# Design review: a nanobody against an HpcH/HpaI aldolase/citrate lyase domain-containing protein

Target sequence: MAELRPNLEKRKLNEGKIVSVAMGPITGDLIEIFSQLDFDAIWLEAEHGPVDFADIPDLTRACDVWGKTSIVRVNRVNTGDIYRTLDSGAMGICVPHVNTAAEARAVVDAAKFGPIGHRGMYTSRHGIGVKDYVKKANEETLISIIIEDVEAINNLSEILETDHIDAFFVAPRGPRSKYGSYWRD

Starting nanobody, numbered sequentially along its chain: QVQLVESGGGSVQAGGSLRLSCAASGTTDSIFSMGWFRQAPGKEREGVAALLADLGVAYYADSVKGRFTVSLDNAKNTVYLQMNSLKPEDTALYYCAASESGIVMRLRPSNFAYWGQGTQVTVSA

Backbone model:
């Protein structure tokens, strides 16, 4: 009986530790080369990069071999994109352009199995041979969202109160921003 | 390099009100969010409310929504917690906390790097 791979990034975040993320690898070979460096997670770019569903199984296997947490940025709030990405072997997702609490809840609903969400079970690479996969996956799957659009400001309080989201990336704005405002019209 | 000092704690009867203050000093222009946590005897520290400083956006634990309000005075670098309709369950040591990170993990203590010493709030039946 196989044990579910723990999401070490999620556990480090829950402990208040600094988590380092490497960006840029687009092949399994590059992931293995990058994995010689001392970082925690690998960012797989499916919004602004070439990563597609066909790539995810191989890329996440390479992450798994080297004990790196795979995080895939999907390109929108979309139920199919979210659960297909997770079923293909991503240990976490990042969903951009979340503007309402309803959208934040839709991300959770797509990413988590019952009773938390409505993610369906057919095949999931990480679930093969794992007893109680549904319950265990709900504990280990890392959900993050990006709040980056001006429309989200009036909804931000309700977005931030959404359960089961591990991290909210809130774009900095105003004079405290080192890089100026990142908020988009 | 950020220091936080709470004040305003005390004793009050159920149904009463208190206003807590937290003054921030040091490198305060690096602060992204400030918040309030509380710890009752024998329990884990829990989040109460937080505010994203520059955005002016507040969020609350379900147990205090509608009763507590967090606000910020930017000129004084001071965050306030107005606590109304207090209940005996609100009795706790209240801590001010601050984060420099634009990554928000809700009201988890691990999201906050700077902490005050705490101020006691006691609500009698």
């Amino acid at each position: 009986m196989a044990e579910l791979r723990p999401n070490l990034e999620k556990r480090k975040l829950n402990e208040g530790k600094i988590v380092s993320v490497a960006m840029g690898p687009i092949t399994g070979d590059l992931i293995e080369i990058f994995s010689q460096l001392d970082f925690d997670a690998i960012w797989l770019e499916a919004e602004h990069g070439p990563v597609d569903f066909a790539d995810i199984p191989d890329l996440t296997r390479a992450c798994d071999v080297w004990g790196k947490t795979s995080i895939v940025r999907v390109n929108r709030v979309n139920t199919g994109d979210i659960y297909r990405t997770l079923d293909s072997g991503a240990m976490g997702i990042c969903v951009p352009h979340v503007n309402t609490a309803a959208e934040a809840r839709a991300v959770v609903d797509a990413a988590k199995f019952g009773p938390i969400g409505h993610r369906g079970m057919y095949t999931s690479r990480h679930g093969i041979g794992v007893k109680d996969y549904v319950k265990k996956a709900n504990e280990e799957t890392l959900i993050s969202i990006i709040i980056e659009d001006v429309e989200a400001i009036n909804n931000l309080s309700e977005i931030l109160e959404t359960d089961h989201i591990d991290a909210f990336f809130v774009a900095p704005r105003g004079p405290r921003s080192k890089y100026g405002s990142y908020w988009r019209d | 390099q950020v220091q936080l000092v709470e004040s305003g704690g005390g004793s009050v009867q159920a149904g009463g009100s208190l206003r807590l203050s937290c003054a921030a000093s040091g490198t305060t222009d690096s602060i992204f969010s400030m918040g309030w946590f509380r710890q009752a005897p024998g329990k884990e520290r829990e989040g109460v409310a937080a505010l994203l400083a520059d955005l002016g956006v507040a969020y609350y634990a379900d147990s205090v929504k509608g009763r507590f309000t967090v606000s910020l005075d930017n000129a004084k670098n001071t965050v306030y917690l107005q606590m109304n309709s207090l209940k005996p369950e609100d009795t706790a040591l209240y801590y001010c906390a601050a984060s420099e990170s634009g990554i928000v993990m809700r009201l988890r203590p691990s999201n906050f790097a700077y902490w005050g010493q705490g101020t006691q709030v006691t609500v009698s039946a």

All structures and binding effects described here came from computational prediction, not from laboratory measurement.

## 1. Tyrosine 59 to valine

The nanobody's Tyr59, in CDR2, lay against the target's Leu160 and Glu161. With valine there, predicted affinity was far lower, and the starting design remained the baseline. The variant could not be placed reliably on the target, so its contacts were unknown. Valine may have been too short to cover Leu160.

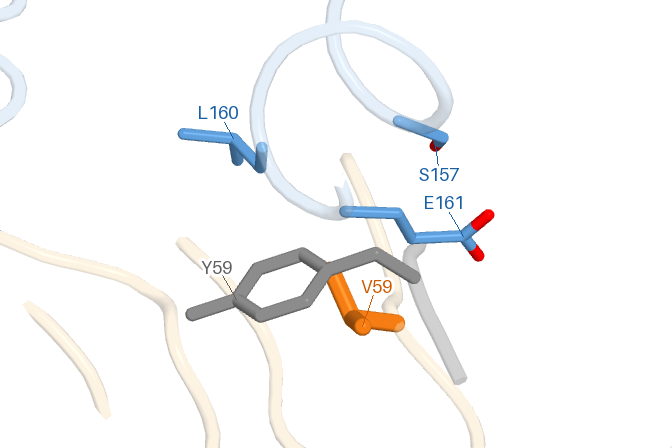
Tyrosine 59 to valine, with the old side chain gray, the new one orange, and target residues Ser157, Leu160 and Glu161 blue. The close-ups each come from a single predicted structure, whose polar contacts are dashed; a bond that most other predictions lack is treated as absent in the text.

## 2. Leucine 55 to phenylalanine

Leu55 in CDR2 touched the target's Arg173 and Trp183. The phenylalanine variant came out ahead in the prediction and became the baseline. Phe55 kept both contacts and also reached target Leu156 and Val170. The larger ring probably filled this mostly hydrophobic site better, outweighing a lost hydrogen bond between the backbone of binder Ala58 and target Ser157.

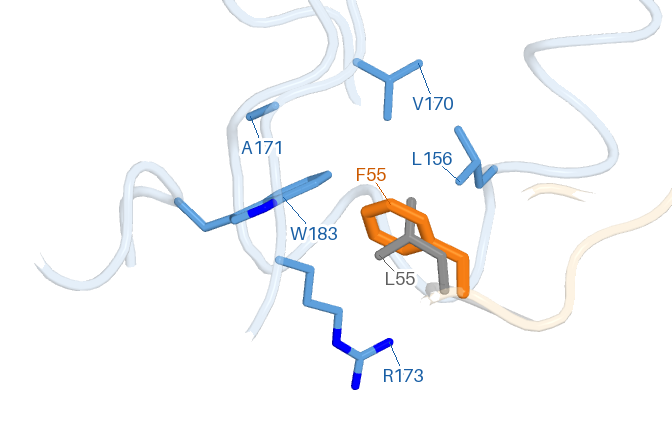
Leucine 55 to phenylalanine, among target residues Leu156, Val170, Arg173 and Trp183.

## 3. Arginine 106 to lysine

Arg106 in CDR3 hydrogen-bonded to the target backbone at Leu160, Glu161 and Thr162, formed a salt bridge with Asp163 and rested on Phe168. Lysine ranked about level with the baseline and was not kept. It held only the Thr162 bond of the three, but preserved the salt bridge and the Phe168 contact, which apparently sufficed.

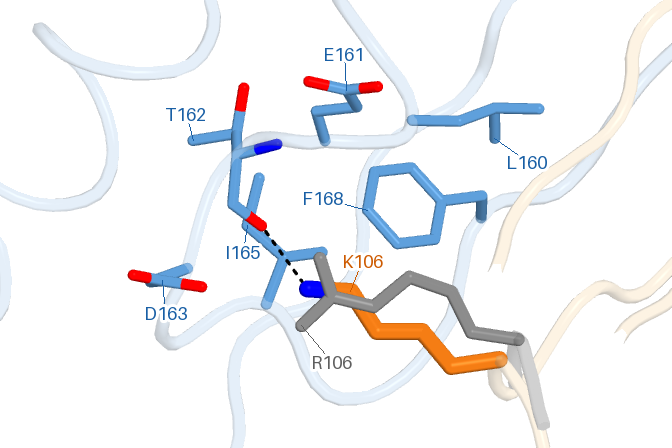
Arginine 106 to lysine, beside target residues Leu160 to Asp163 and Phe168.

## 4. Arginine 106 to tyrosine

This change put an aromatic ring where the binder's Arg106 met target Phe168 and the stretch from Leu160 to Asp163. The variant was a far poorer predicted binder, so arginine stayed. Tyr106 made no consistent contact with the target, and binder Leu52 lost touch with target Leu156. The rigid ring probably could not fit where a flexible chain had.

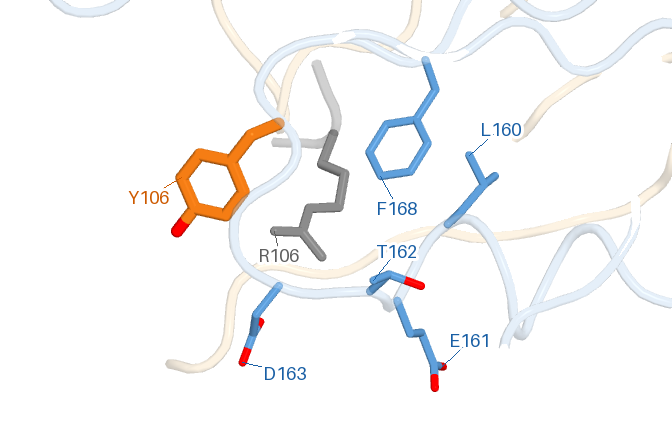
Arginine 106 to tyrosine, with target residues Leu160 to Asp163 and Phe168.

## 5. Phenylalanine 32 to leucine

Phe32 in CDR1 sat against the target's Val170. Predicted affinity decreased with leucine, and the change was dropped. Leu32 touched target Pro172 and Arg176 instead, while binder Asp54 gained a hydrogen bond to the backbone of target Arg173. These additions seemingly did not make up for losing the ring on Val170.

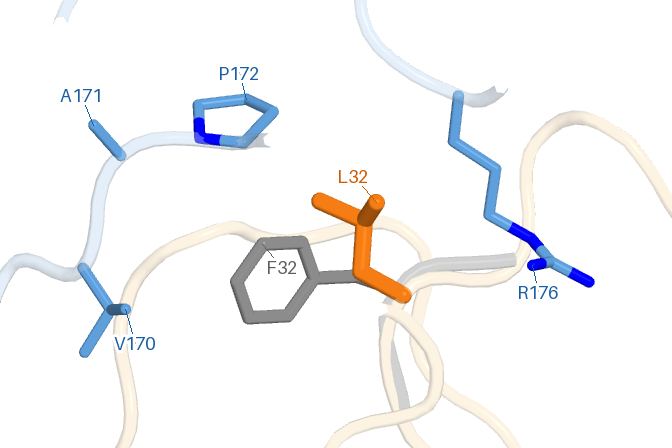
Phenylalanine 32 to leucine, near target residues Val170, Pro172 and Arg176.

## 6. Valine 57 to phenylalanine

Val57 in CDR2 contacted Leu156 and Ser157 on a target helix. The variant came out far behind in the prediction, leaving the baseline as it was. Phe57 touched Ser157 and Leu160 of that helix, and both it and binder Leu52 were out of contact with target Leu156. The extra bulk likely disturbed the fit of CDR2 against the helix.

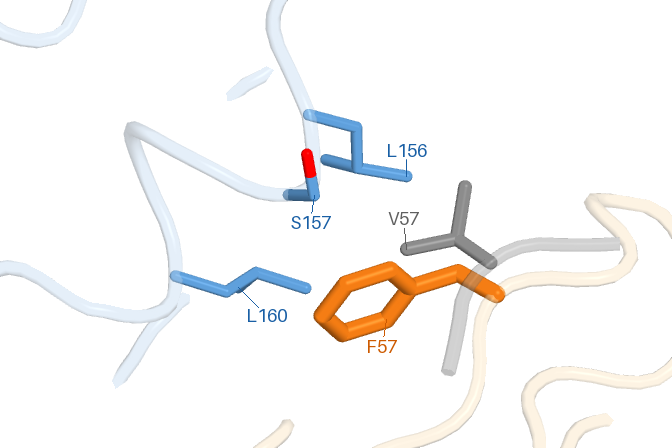
Valine 57 to phenylalanine, alongside target residues Leu156, Ser157 and Leu160.

## 7. Phenylalanine 55 to aspartate

The binder's Phe55 nestled among target Leu156, Val170, Arg173 and Trp183. Aspartate ranked far lower, and phenylalanine was retained. Asp55 formed a salt bridge with Arg173 but gave up all of the ring's packing. An ion pair appeared to be a poor substitute for covering this nonpolar surface.

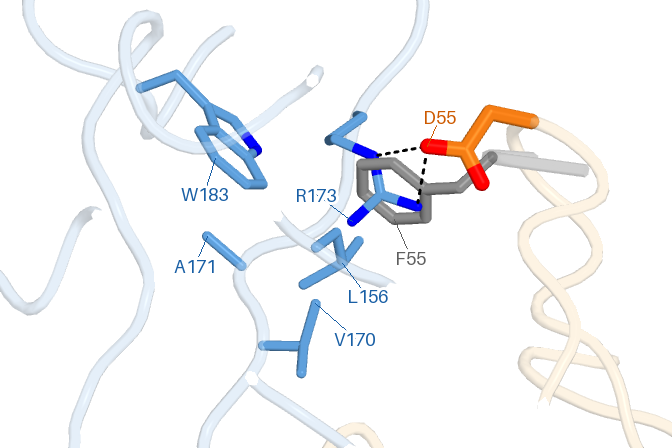
Phenylalanine 55 to aspartate, among target residues Leu156, Val170, Arg173 and Trp183.

## 8. Glycine 102 to asparagine

Gly102 in CDR3 shared a backbone-to-backbone hydrogen bond with Val170 on a target strand. Predicted affinity increased with asparagine, and this variant, which also carried Phe55, became the baseline. Asn102 kept that bond, added another from its side chain to the Val170 backbone, and touched target Pro172. The bond from binder Ala58 to target Ser157 also returned. The amide plausibly reinforced the existing backbone pairing.

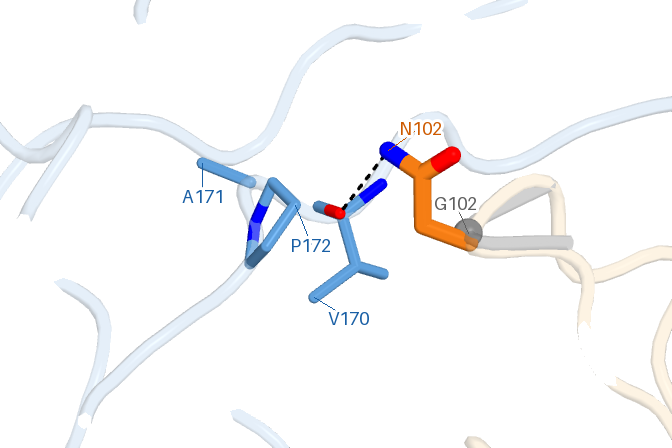
Glycine 102 to asparagine, next to target residues Val170, Ala171 and Pro172.

## 9. Arginine 106 to lysine, with Asn102

In the new baseline, binder Arg106 still bonded to the target backbone from Leu160 to Thr162 and paired with Asp163, while leaning on Glu161 and Phe168. Lysine left predicted affinity essentially unchanged and was not adopted. It bonded to the Leu160 and Thr162 backbones and touched Leu160 and Phe168, without the salt bridge, which therefore seemed dispensable. Binder Ala58 and Val104 also lost their respective contacts with target Ser157 and Leu160.

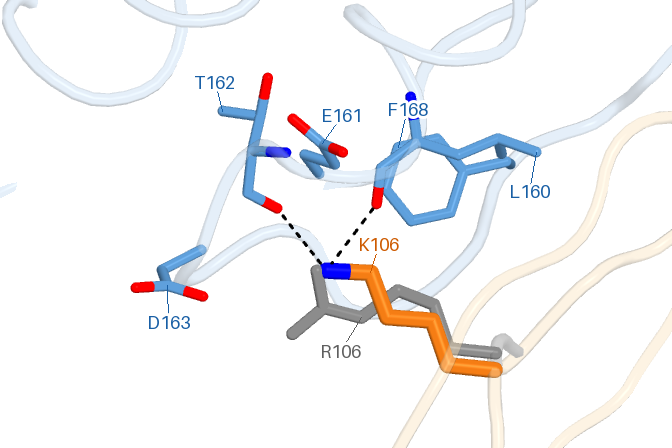
Arginine 106 to lysine, shown with target residues Leu160 to Asp163 and Phe168.

## 10. Aspartate 54 to glutamate

Asp54 in CDR2 lay against the target's Arg176 and formed a salt bridge with it. The longer acid came out about even in the prediction, so aspartate stayed. Glu54 lost the salt bridge but touched target Pro172, Arg173 and Arg176 and hydrogen-bonded to the Arg173 backbone. The gains and the loss may have cancelled.

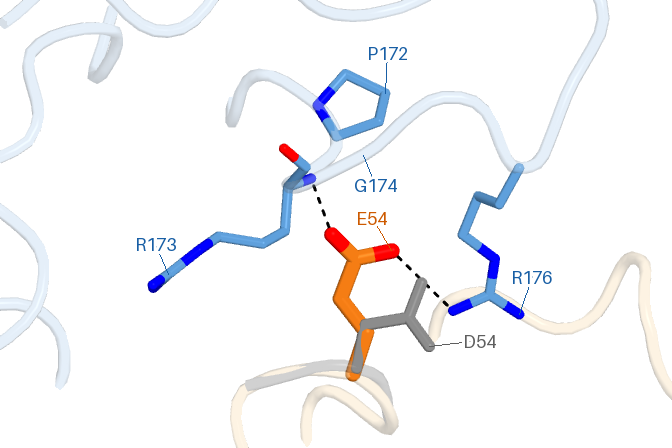
Aspartate 54 to glutamate, near target residues Pro172, Arg173 and Arg176.

## 11. Phenylalanine 32 to serine

A small polar side chain replaced the binder ring that rested on target Val170. The result was a poorer predicted binder and was set aside. Ser32 only grazed target Arg176. Binder Asp54 gained a bond to the target's Arg173 backbone, but binder Ala58 lost its bond to target Ser157, as did the Asn102 side chain to target Val170. Removing the ring probably cost hydrophobic packing and may have loosened nearby contacts.

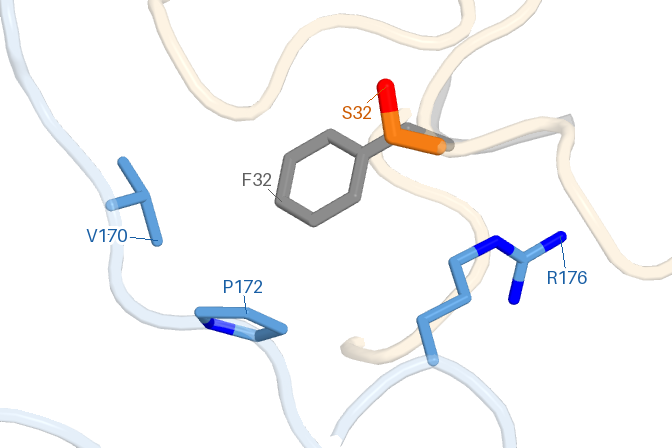
Phenylalanine 32 to serine, with target residues Val170, Pro172 and Arg176.

## 12. Serine 30 to leucine

Ser30 in CDR1 had no persistent contact with the target. The leucine variant ranked about the same as the baseline and was not carried forward. Leu30 found no lasting partner either, suggesting that the position lay outside the interface.

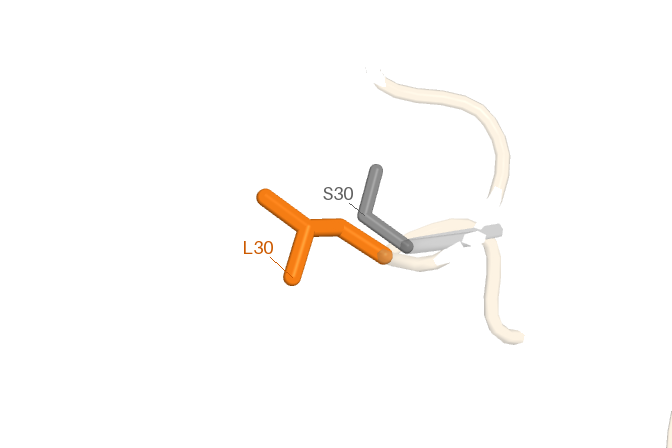
Serine 30 to leucine, with no target residue close enough to be drawn.

## 13. Phenylalanine 32 to leucine, with Asn102

Binder Phe32 still touched target Val170, whose backbone was now also bonded to the binder's Asn102 side chain. Leucine came out behind in the prediction, and the baseline stood. Leu32 contacted only target Arg176, and binder Leu52 parted from target Leu160. Every replacement at position 32 had given up the Val170 contact, making that the likeliest shared cause.

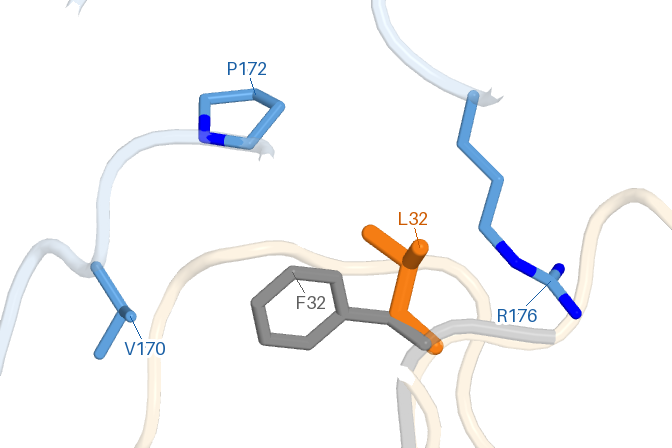
Phenylalanine 32 to leucine, beside target residues Val170, Pro172 and Arg176.

## 14. Isoleucine 31 to leucine

Ile31 in CDR1 made only glancing contact with the target's Arg176. Predicted affinity held roughly steady with leucine, and isoleucine was kept. The Leu31 backbone hydrogen-bonded to Arg176, while binder Val104 lost its contact with target Leu160. Neither side chain at position 31 packed closely against the target, which may be why the choice mattered little.

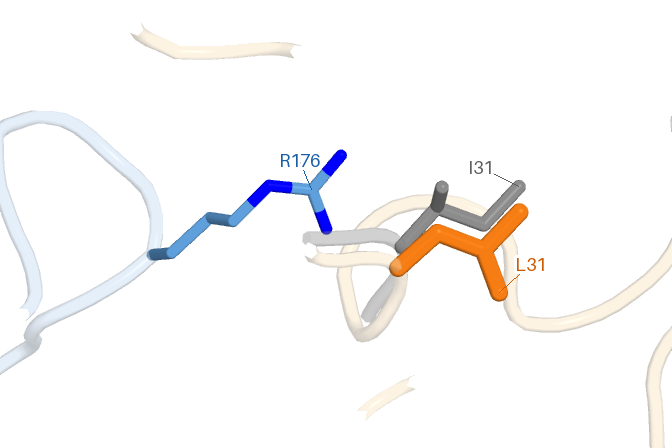
Isoleucine 31 to leucine, next to target residue Arg176.

## 15. Arginine 106 to leucine

A nonpolar side chain replaced binder Arg106, with its hydrogen bonds to the target backbone, salt bridge to Asp163 and contacts with Glu161 and Phe168. The variant ranked on a par with the baseline and was not adopted. Leu106 kept only the Phe168 contact. Binder Phe32 gained a contact with target Pro172, while binder Leu52, Ala58 and Lys65 lost theirs with target Leu160, Ser157 and Glu161, respectively.

The contacts did not fully explain why so many losses cost so little. However, arginine, lysine and leucine all reached Phe168 and tyrosine did not, suggesting that fit mattered more than charge.

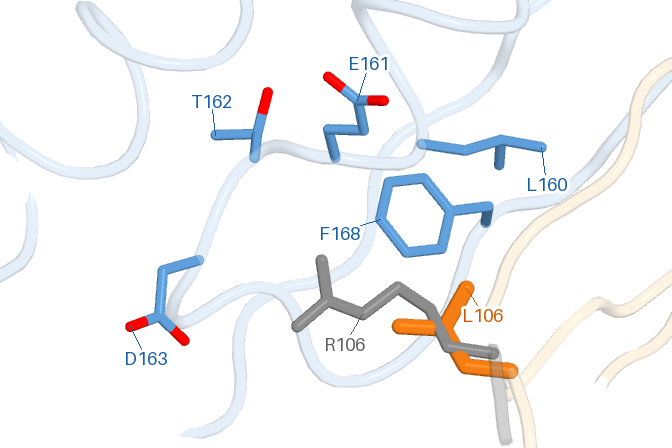
Arginine 106 to leucine, alongside target residues Leu160 to Asp163 and Phe168.

## The resulting design and what the predictions favored

The best design was variant 8, combining leucine 55 to phenylalanine with glycine 102 to asparagine. It ranked far higher than the starting nanobody, and its interface was predicted with confidence.

Final sequence: QVQLVESGGGSVQAGGSLRLSCAASGTTDSIFSMGWFRQAPGKEREGVAALLADFGVAYYADSVKGRFTVSLDNAKNTVYLQMNSLKPEDTALYYCAASESNIVMRLRPSNFAYWGQGTQVTVSA

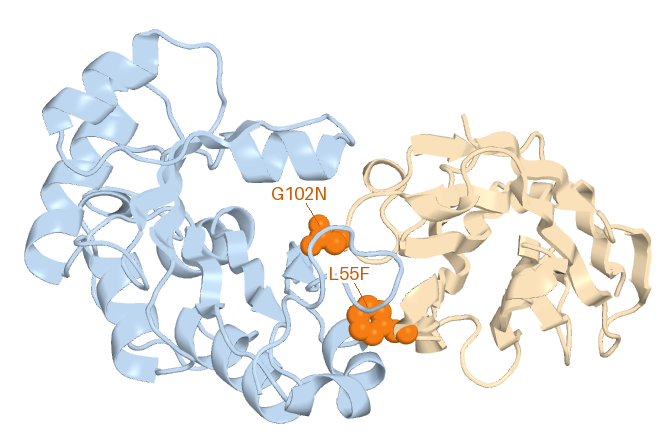
The whole final complex, with the target pale blue, the binder pale orange, and the changed side chains Phe55 and Asn102 as orange spheres.

The predictions favored a binder that covered the target's hydrophobic surface and paired with its strand backbone. Phenylalanine was the best residue tried at binder position 55, against target Leu156, Val170, Arg173 and Trp183, and at position 32, against Val170. Along the target helix, the preference was for a compact valine at binder position 57 and a large tyrosine at 59.

In CDR3, asparagine was favored at 102, supplementing the backbone bonds from binder positions 102 and 104 to target Val170 and Phe168. Position 106 accepted the nonaromatic side chains tried, charged or not, all of which reached Phe168. Binder Ile103, Met105 and Arg108 also lined the interface but were never varied, and the changes at 30, 31 and 54 made little difference.

The predictions argued against smaller side chains at 32 and 59, bulky rings at 57 and 106, and trading the hydrophobic packing at 55 for a salt bridge.